A tryptophan on a helix was the landmark of this site on a bacterial PIN domain-containing protein, and the starting antibody Fv gathered residues from both chains around it. All structures and binding effects here were computed, not measured.

Target: MRILLDTHVLLWSLGQPEHLPRDQRDTLCRRENEVYFSAASIWEIAIKTGLKRFGFNCRPDDIAAAARETGFTELPVLARQASQVAQLPPIHGDPFDRLLIAQAMTVRATFVTADAMLWRYGALVQVI

Starting Fv: VH: EVQLQQSGTVLARPGASVKMSCEASGYITENDWMHWVKQRPGQGLEWIGAIGIRTGGASYIQKFKGKAKLTAVTSTTSVYMELSSLTNEDSAVYYCTLHSVLEDNIYWGQGTLVTVSA VL: EIVLTQSPVTLSVTPGDSVSLSCRASRDISYMVHWFQQTSHESPRLLIKYANELVSGIPSRFSGSGSGTDFTLSINSVETEDFGMYFCQQVYRLPLTFGGGTKLEIK

In silico complex, binder last:
Amino acid sequence: MRILLDTHVLLWSLGQPEHLPRDQRDTLCRRENEVYFSAASIWEIAIKTGLKRFGFNCRPDDIAAAARETGFTELPVLARQASQVAQLPPIHGDPFDRLLIAQAMTVRATFVTADAMLWRYGALVQVI
Amino acid sequence: EVQLQQSGTVLARPGASVKMSCEASGYITENDWMHWVKQRPGQGLEWIGAIGIRTGGASYIQKFKGKAKLTAVTSTTSVYMELSSLTNEDSAVYYCTLHSVLEDNIYWGQGTLVTVSA
Amino acid sequence: EIVLTQSPVTLSVTPGDSVSLSCRASRDISYMVHWFQQTSHESPRLLIKYANELVSGIPSRFSGSGSGTDFTLSINSVETEDFGMYFCQQVYRLPLTFGGGTKLEIK
Repeated sequence: MRILLDTHVLLWSLGQPEHLPRDQRDTLCRRENEVYFSAASIWEIAIKTGLKRFGFNCRPDDIAAAARETGFTELPVLARQASQVAQLPPIHGDPFDRLLIAQAMTVRATFVTADAMLWRYGALVQVI
Repeated sequence: EVQLQQSGTVLARPGASVKMSCEASGYITENDWMHWVKQRPGQGLEWIGAIGIRTGGASYIQKFKGKAKLTAVTSTTSVYMELSSLTNEDSAVYYCTLHSVLEDNIYWGQGTLVTVSA
Repeated sequence: EIVLTQSPVTLSVTPGDSVSLSCRASRDISYMVHWFQQTSHESPRLLIKYANELVSGIPSRFSGSGSGTDFTLSINSVETEDFGMYFCQQVYRLPLTFGGGTKLEIK
């Protein structure tokens, strides 16, 4: 199946896999699963790293390289994906989450997140 | 208009398993959740879990992990709940509910009565 | 898991009375509360969505208010058909949870 990781799940998968449930770790390693990370997550990391006083100290290029080395496929942000954000119900205000969810809908991927509030976007959201 | 049709009454022995169904008719989106709710006689409502009708992904409240198993036939609008290791505490009416995003409404099935007799 | 506490457990009234039913959440859940009515042996039905939005087809004597942790269902001039159980449900995050219910009964 196709899987798109939210930014926190991406970071955990690369550096702190003990934060993932065991069954989710196993799912990410299965050959039949196509695991994506979004350029939007790399952008989120870059913004928060630039604000250093908010606790992020990650190099975006290193995260992207590590994700590719792990076997994750980069999902670029396309205009049609970004425009789909306007079709999302007004459930919450996080622009990164909303863009990631729109991307997942467009590519028909399961969106894996630890944020249990995101369930209302639809059953494509898998809360871990 | 969405309608939910549940399978009929079940009589079971302690320790057995039961599998019940819920079939949706009407307009269902690919991202709709089907939820399951337990109600013992004269008591309140307990949320058991939910399953994506098309995705098959399930989420459960801790009390029902290992007790209830949700499955979906993704080529249809049917979902199933299996209850295992039945006890008298499992005697209840079980409802399926669909939260319709399109109509911004919640539809309920008629309920499936499960009676576990000692 | 978010706990919803409904009070009172039972409310005895005469038709024509106006009443308020309380639902208190164990954490801030914004406006993410639904209210359901269950009369007799029927399936519950949705009355109020998102704390204060009256569902189409529900009589205007029903209203909802509140946000954060404190929510209220109000019935202005109770009618005989209104007696039964009332449940709140949080839809803020998984797992979803219900309150324990309030029984509205004839005095």

Numbering is sequential along each chain. Binder residues carry VH or VL, and unlabelled residues are the target's.

In the starting model, that tryptophan, W119, lay against VH W33 and H35 and VL V91, L94 and L96. VL Y50 hydrogen-bonded to R120, and VH E30 formed a salt bridge with R108.

## Design 1

With VH T29F, I53L and G57K, engagement with the target was predicted to improve. VH F29 in CDR-H1 reached M105, which the threonine had not, and an aromatic ring suits methionine's greasy side chain. VH L53 made no lasting contact, and VH K57 only grazed T110 and Q126. Elsewhere, VH V101 gained Y121 and VH D104 gained P89, while VH T55 let go of A123. No substitution could be credited alone, but all were carried into the running best.

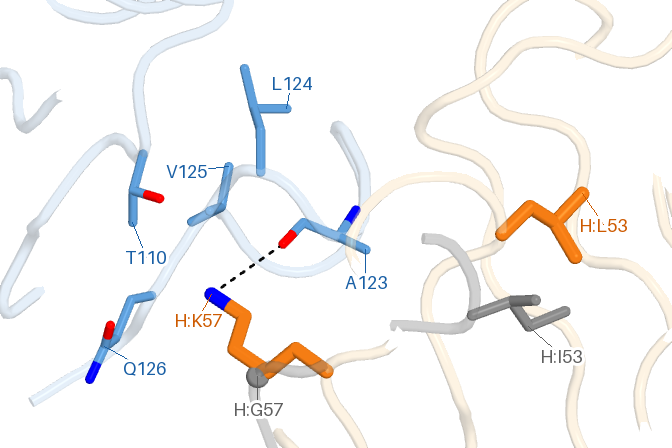
VH G57K and I53L near T110 and Q126, with old side chains gray, new ones orange and target residues blue. These views use one predicted model apiece and draw its polar contacts as dashes; the discussion ignores those that don't recur across predictions.

## Design 2

In the computational screen, VH N31Y and L102F were predicted to strengthen binding. VH Y31 kept the asparagine's backbone hydrogen bond to A123 and its contact with L124, and added G122. In CDR-H3, where leucine had only brushed Q87, VH F102 settled against Q87, L88 and M105. The larger rings probably covered more nonpolar surface, and both joined the running best.

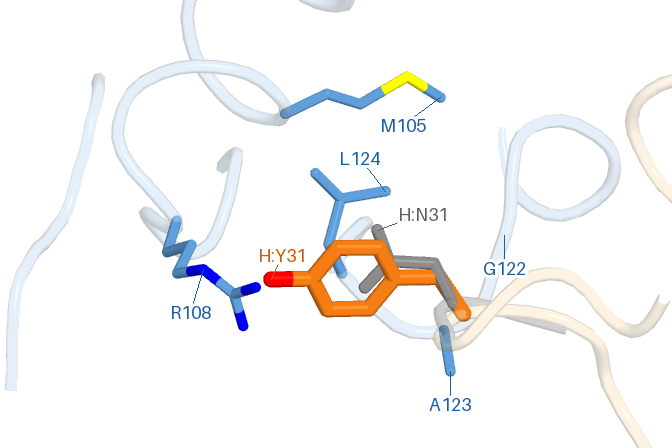
VH N31Y beside G122, A123 and L124.

## Design 3

The predicted affinity of the VL Y31F and R93E variant came out far behind the running best. VL Y31 had hydrogen-bonded to the I91 backbone, presumably through the hydroxyl that phenylalanine lacks, and VL R93 had rested on A116. The variant could not be placed reliably, so blame could not be divided between the missing hydroxyl and the charge reversal.

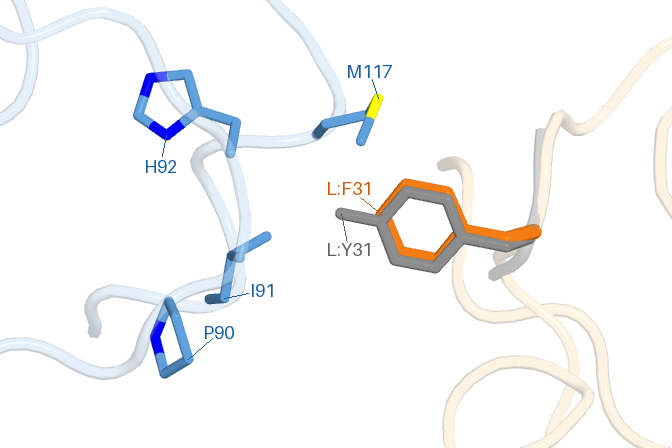
VL Y31F near I91 and H92, with the variant laid onto the earlier pose.

## Design 4

Making VL Y31L, Y50L and Y92P sent predicted binding sharply down. The leucines gave up the tyrosines' hydrogen bonds to I91 and R120, although VL L50 lay against M117 and R120. VL P92 traded M117 for A116, W119 and V127 as the pose shifted, and VH W33 and H35 came off W119. The new packing apparently could not replace those anchors.

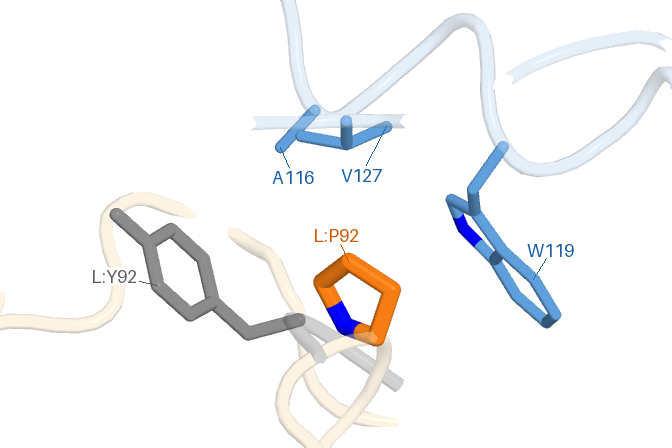
VL Y92P by A116, W119 and V127, with the old binder laid onto the new pose.

## Design 5

When the binder took on VH F29I, VH R54K and VL V91L, its modelled engagement was impaired. VH I29 no longer reached M105. VH K54 left R108, removing both packing and a clash of like charges. VL L91 kept the valine's hold on W119 and added R120. Losing the VH F29 ring was a plausible cost, though not an isolated one.

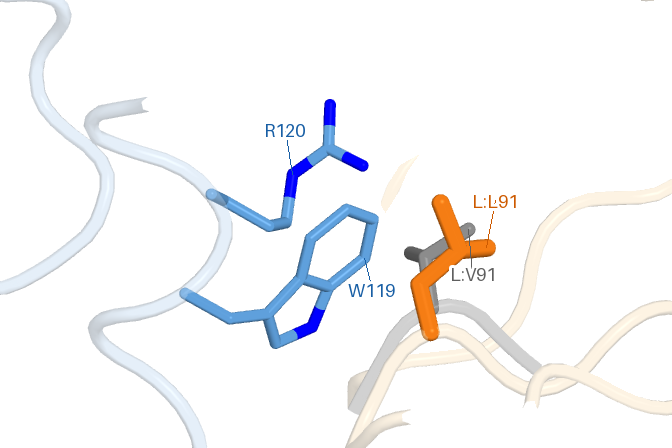
VL V91L against W119 and R120.

## Design 6

VH E30D and Y31S were predicted to weaken binding greatly. The R108 salt bridge vanished, as did the tyrosine's contacts along G122 to L124. The Fv adopted a different pose, with VH D30 near the like-charged D23 and VH S31 hydrogen-bonded to D23 and Q126. Shortening both side chains probably left CDR-H1 unable to hold its original patch.

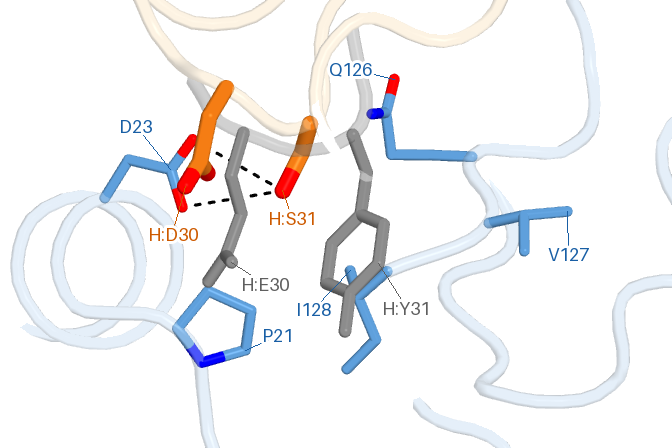
VH E30D and Y31S near D23 and Q126, with the old binder laid onto the new pose.

## Design 7

Set against the running best, VH W33F, VH T55N and VL L96G fell far behind in computed affinity. No dependable pose emerged. VH W33 had covered W119, G122 and A123 and hydrogen-bonded to the W119 backbone, VH T55 had touched A123, and VL L96 had flanked W119. Phenylalanine lacks the indole NH and glycine has no side chain, so the pocket around W119 may have come apart.

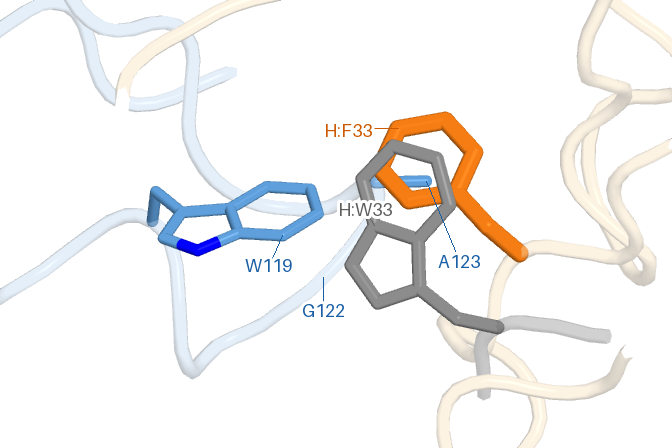
VH W33F beside W119, G122 and A123.

## Design 8

With VH F29V, VH S100F and VL Y31N, predicted binding dropped steeply. None of the new residues held a stable contact. The M105 packing of VH F29, the backbone hydrogen bond from VH S100 to R120 and the VL Y31 bond to I91 all disappeared. Asparagine is polar, but was probably too short to stand in for tyrosine.

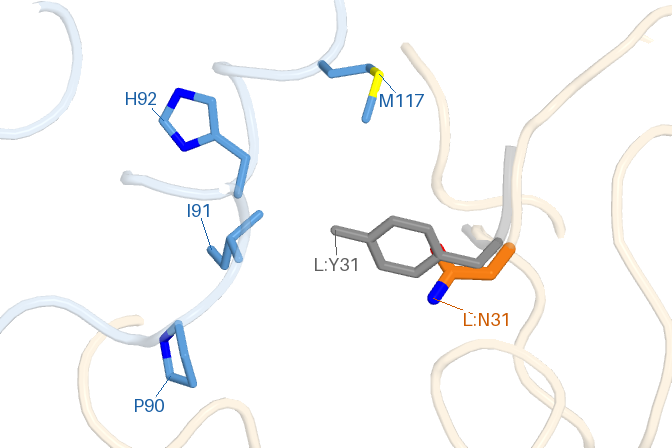
VL Y31N near P90, I91 and H92.

## Design 9

VH W33Q, R54E and V101I were expected to impair engagement. VH Q33 still touched G122 and A123 but lost both the packing and the hydrogen bond at W119, the likeliest cost. VH E54 might have paired with R108, yet formed no salt bridge. VH I101 kept Y121 and exchanged P89 for G122.

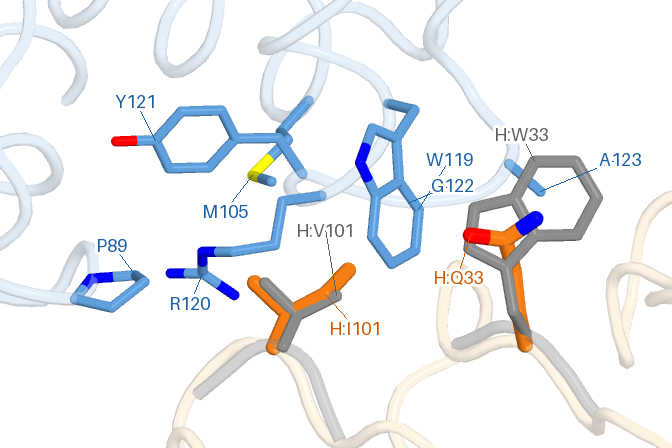
VH W33Q and V101I around W119, Y121, G122 and A123.

## Design 10

The screen predicted much weaker binding for VH Y31L, VH F102G and VL Y31R. VH L31 touched M105 instead of G122 to L124, VH G102 gave up the ring's patch and merely skimmed P89, and VL R31 lost the I91 bond. VH F29 and E30 also lost their partners, suggesting that the aromatic contacts had helped seat the neighbouring CDR-H1 residues.

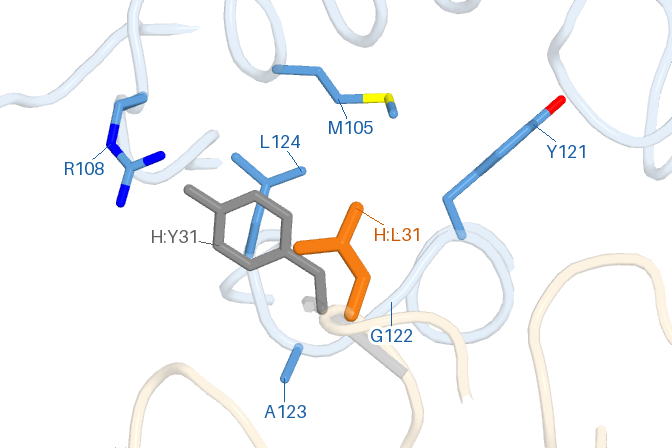
VH Y31L among M105, G122, A123 and L124.

## Design 11

The computed affinity of the VH F29T, V101L and D104N variant trailed the running best by a wide margin. It had no trustworthy pose. Previously, VH F29 had lain on M105, VH V101 on P89 and Y121, and VH D104 had formed a salt bridge with R120. Neutral asparagine cannot make that bridge, though its share of the loss was unknown.

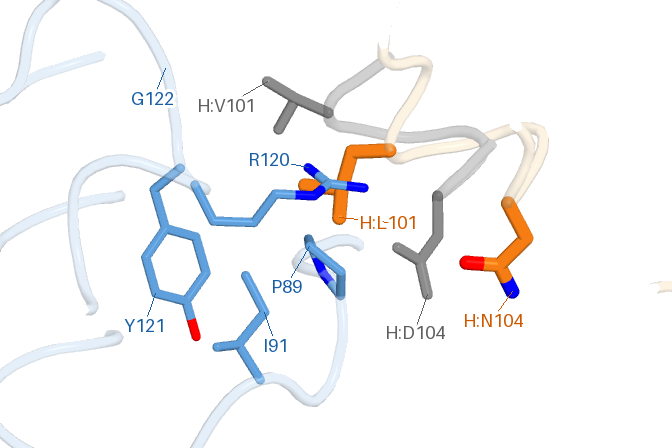
VH V101L and D104N near P89, R120 and Y121, with the variant laid onto the earlier pose.

## Design 12

Making VH T55N, VH I106V and VL S30R raised predicted binding. The VH N55 amide in CDR-H2 hydrogen-bonded to the A123 backbone, where threonine had only packed, and VH K57 gained a hydrogen bond to Q126. The long VL R30 side chain reached M117, which serine had not. VH position 106 stayed out of contact. This became the running best, suggesting that design 7 had suffered from its other substitutions rather than VH T55N.

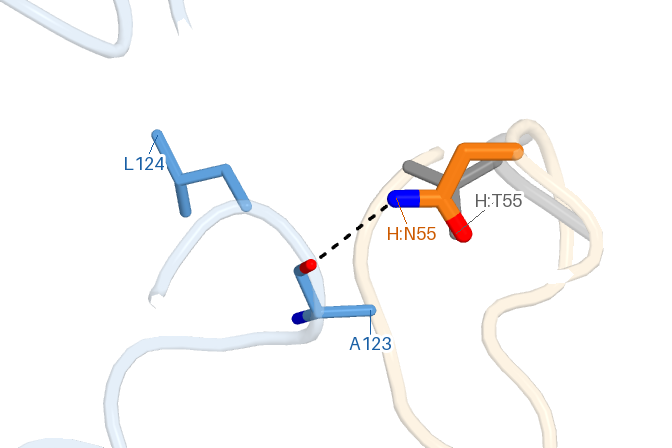
VH T55N beside A123 and L124.

## Design 13

With VH H99I, S100P and N105T, predicted engagement was about the same. VH I99 kept W119 and added R120, VH P100 preserved the backbone bond to R120, and VH T105 lost a faint touch there. New backbone hydrogen bonds to R120 and W119 may have been offset by VH D104 leaving P89 and VL V91 no longer packing on W119. The running best was retained.

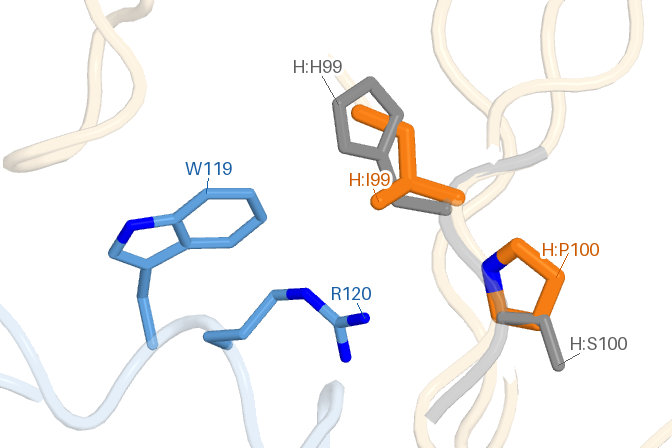
VH H99I and S100P against W119 and R120.

## Design 14

VL Y31I and M32V were predicted to weaken binding. VL I31 could not supply the hydrogen bond to I91, and the shorter VL V32 touched R120 instead of I91 and M117. VH S100 and D104 both lost their bonds to R120, so the disturbance seemed to spread from CDR-L1 into CDR-H3.

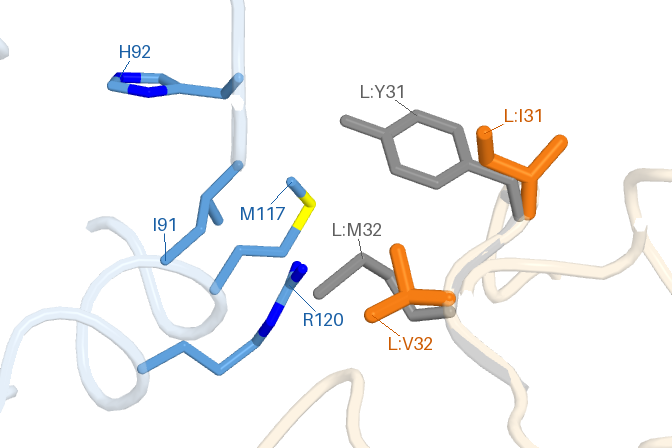
VL Y31I and M32V near I91, M117 and R120.

## Design 15

In modelled affinity, VH F29R, VH S100D and VL Y92M came out behind the running best. VH R29 swapped M105 packing for a hydrogen bond to the Q87 backbone, and VH D100 lost R120 despite its complementary charge. VL M92 left M117 and made a backbone bond to W119. VH F102 also slipped off Q87 and M105, so the new polar contacts apparently did not repay the losses.

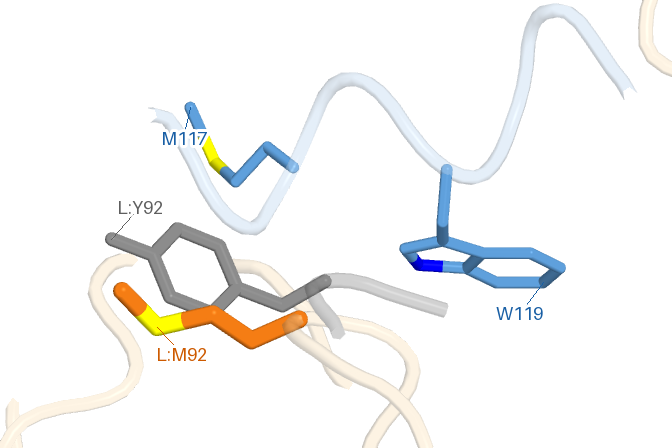
VL Y92M near M117 and W119.

## Design 16

With VH S100E and VL L96T, predicted binding went down. VH E100 kept the backbone bond to R120 but added no salt bridge, and the smaller, more polar VL T96 still touched W119. VH H99 lost W119 and VH D104 lost P89, while VL Y92 gained a backbone bond to W119. A looser pocket was possible, but the contacts did not settle the cause.

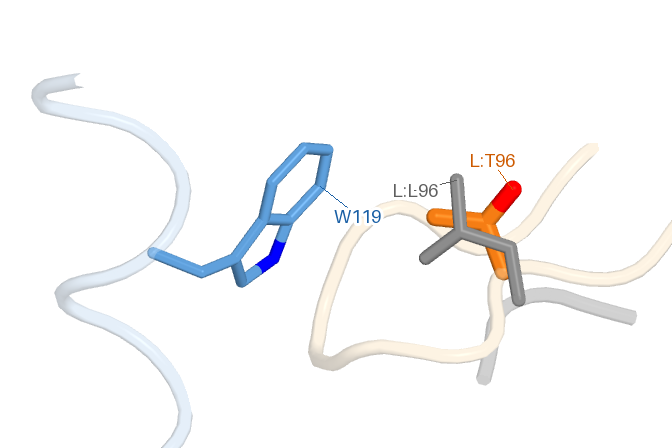
VL L96T beside W119.

## The overall best

Design 12 finished on top, with a confidently modelled interface and predicted binding far better than the start. It carried VH T29F, N31Y, I53L, T55N, G57K, L102F and I106V, plus VL S30R.

Final Fv: VH: EVQLQQSGTVLARPGASVKMSCEASGYIFEYDWMHWVKQRPGQGLEWIGAIGLRNGKASYIQKFKGKAKLTAVTSTTSVYMELSSLTNEDSAVYYCTLHSVFEDNVYWGQGTLVTVSA VL: EIVLTQSPVTLSVTPGDSVSLSCRASRDIRYMVHWFQQTSHESPRLLIKYANELVSGIPSRFSGSGSGTDFTLSINSVETEDFGMYFCQQVYRLPLTFGGGTKLEIK

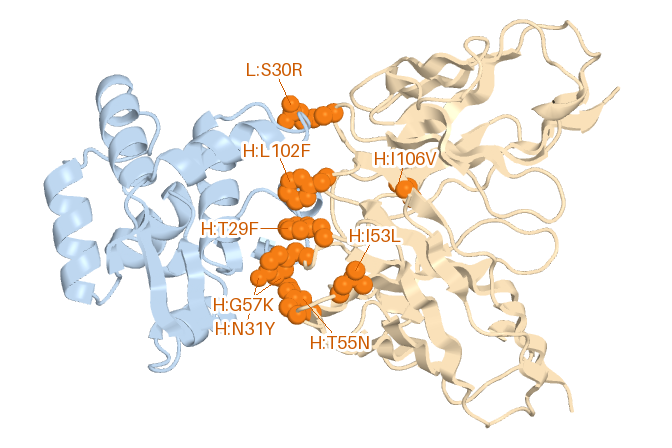
The final complex, with the target pale blue, the binder pale orange and side chains that differ from the start as orange spheres.

Since substitutions always came in groups, the lessons for single positions were inferences. The predictions favored enclosing W119 with tryptophan at VH 33 and leucine at VL 96, and covering the surface from M105 to L124 with aromatics: phenylalanine at VH 29 and 102, and tyrosine at VH 31.

They also favored polar groups with the reach to meet a partner: VH E30 for R108, VH D104 and VL Y50 for R120, VL Y31 for the I91 backbone, and VH N55 and K57 for A123 and Q126. Long side chains at VL 30 and 32 suited M117.

The changes to avoid were shrinking the aromatics, trimming the W119 pocket and replacing VL Y31, as every design that did so was predicted to bind worse. Acids introduced at VH 54 or 100 made no salt bridge with the nearby arginines, so opposite charge alone seemed insufficient.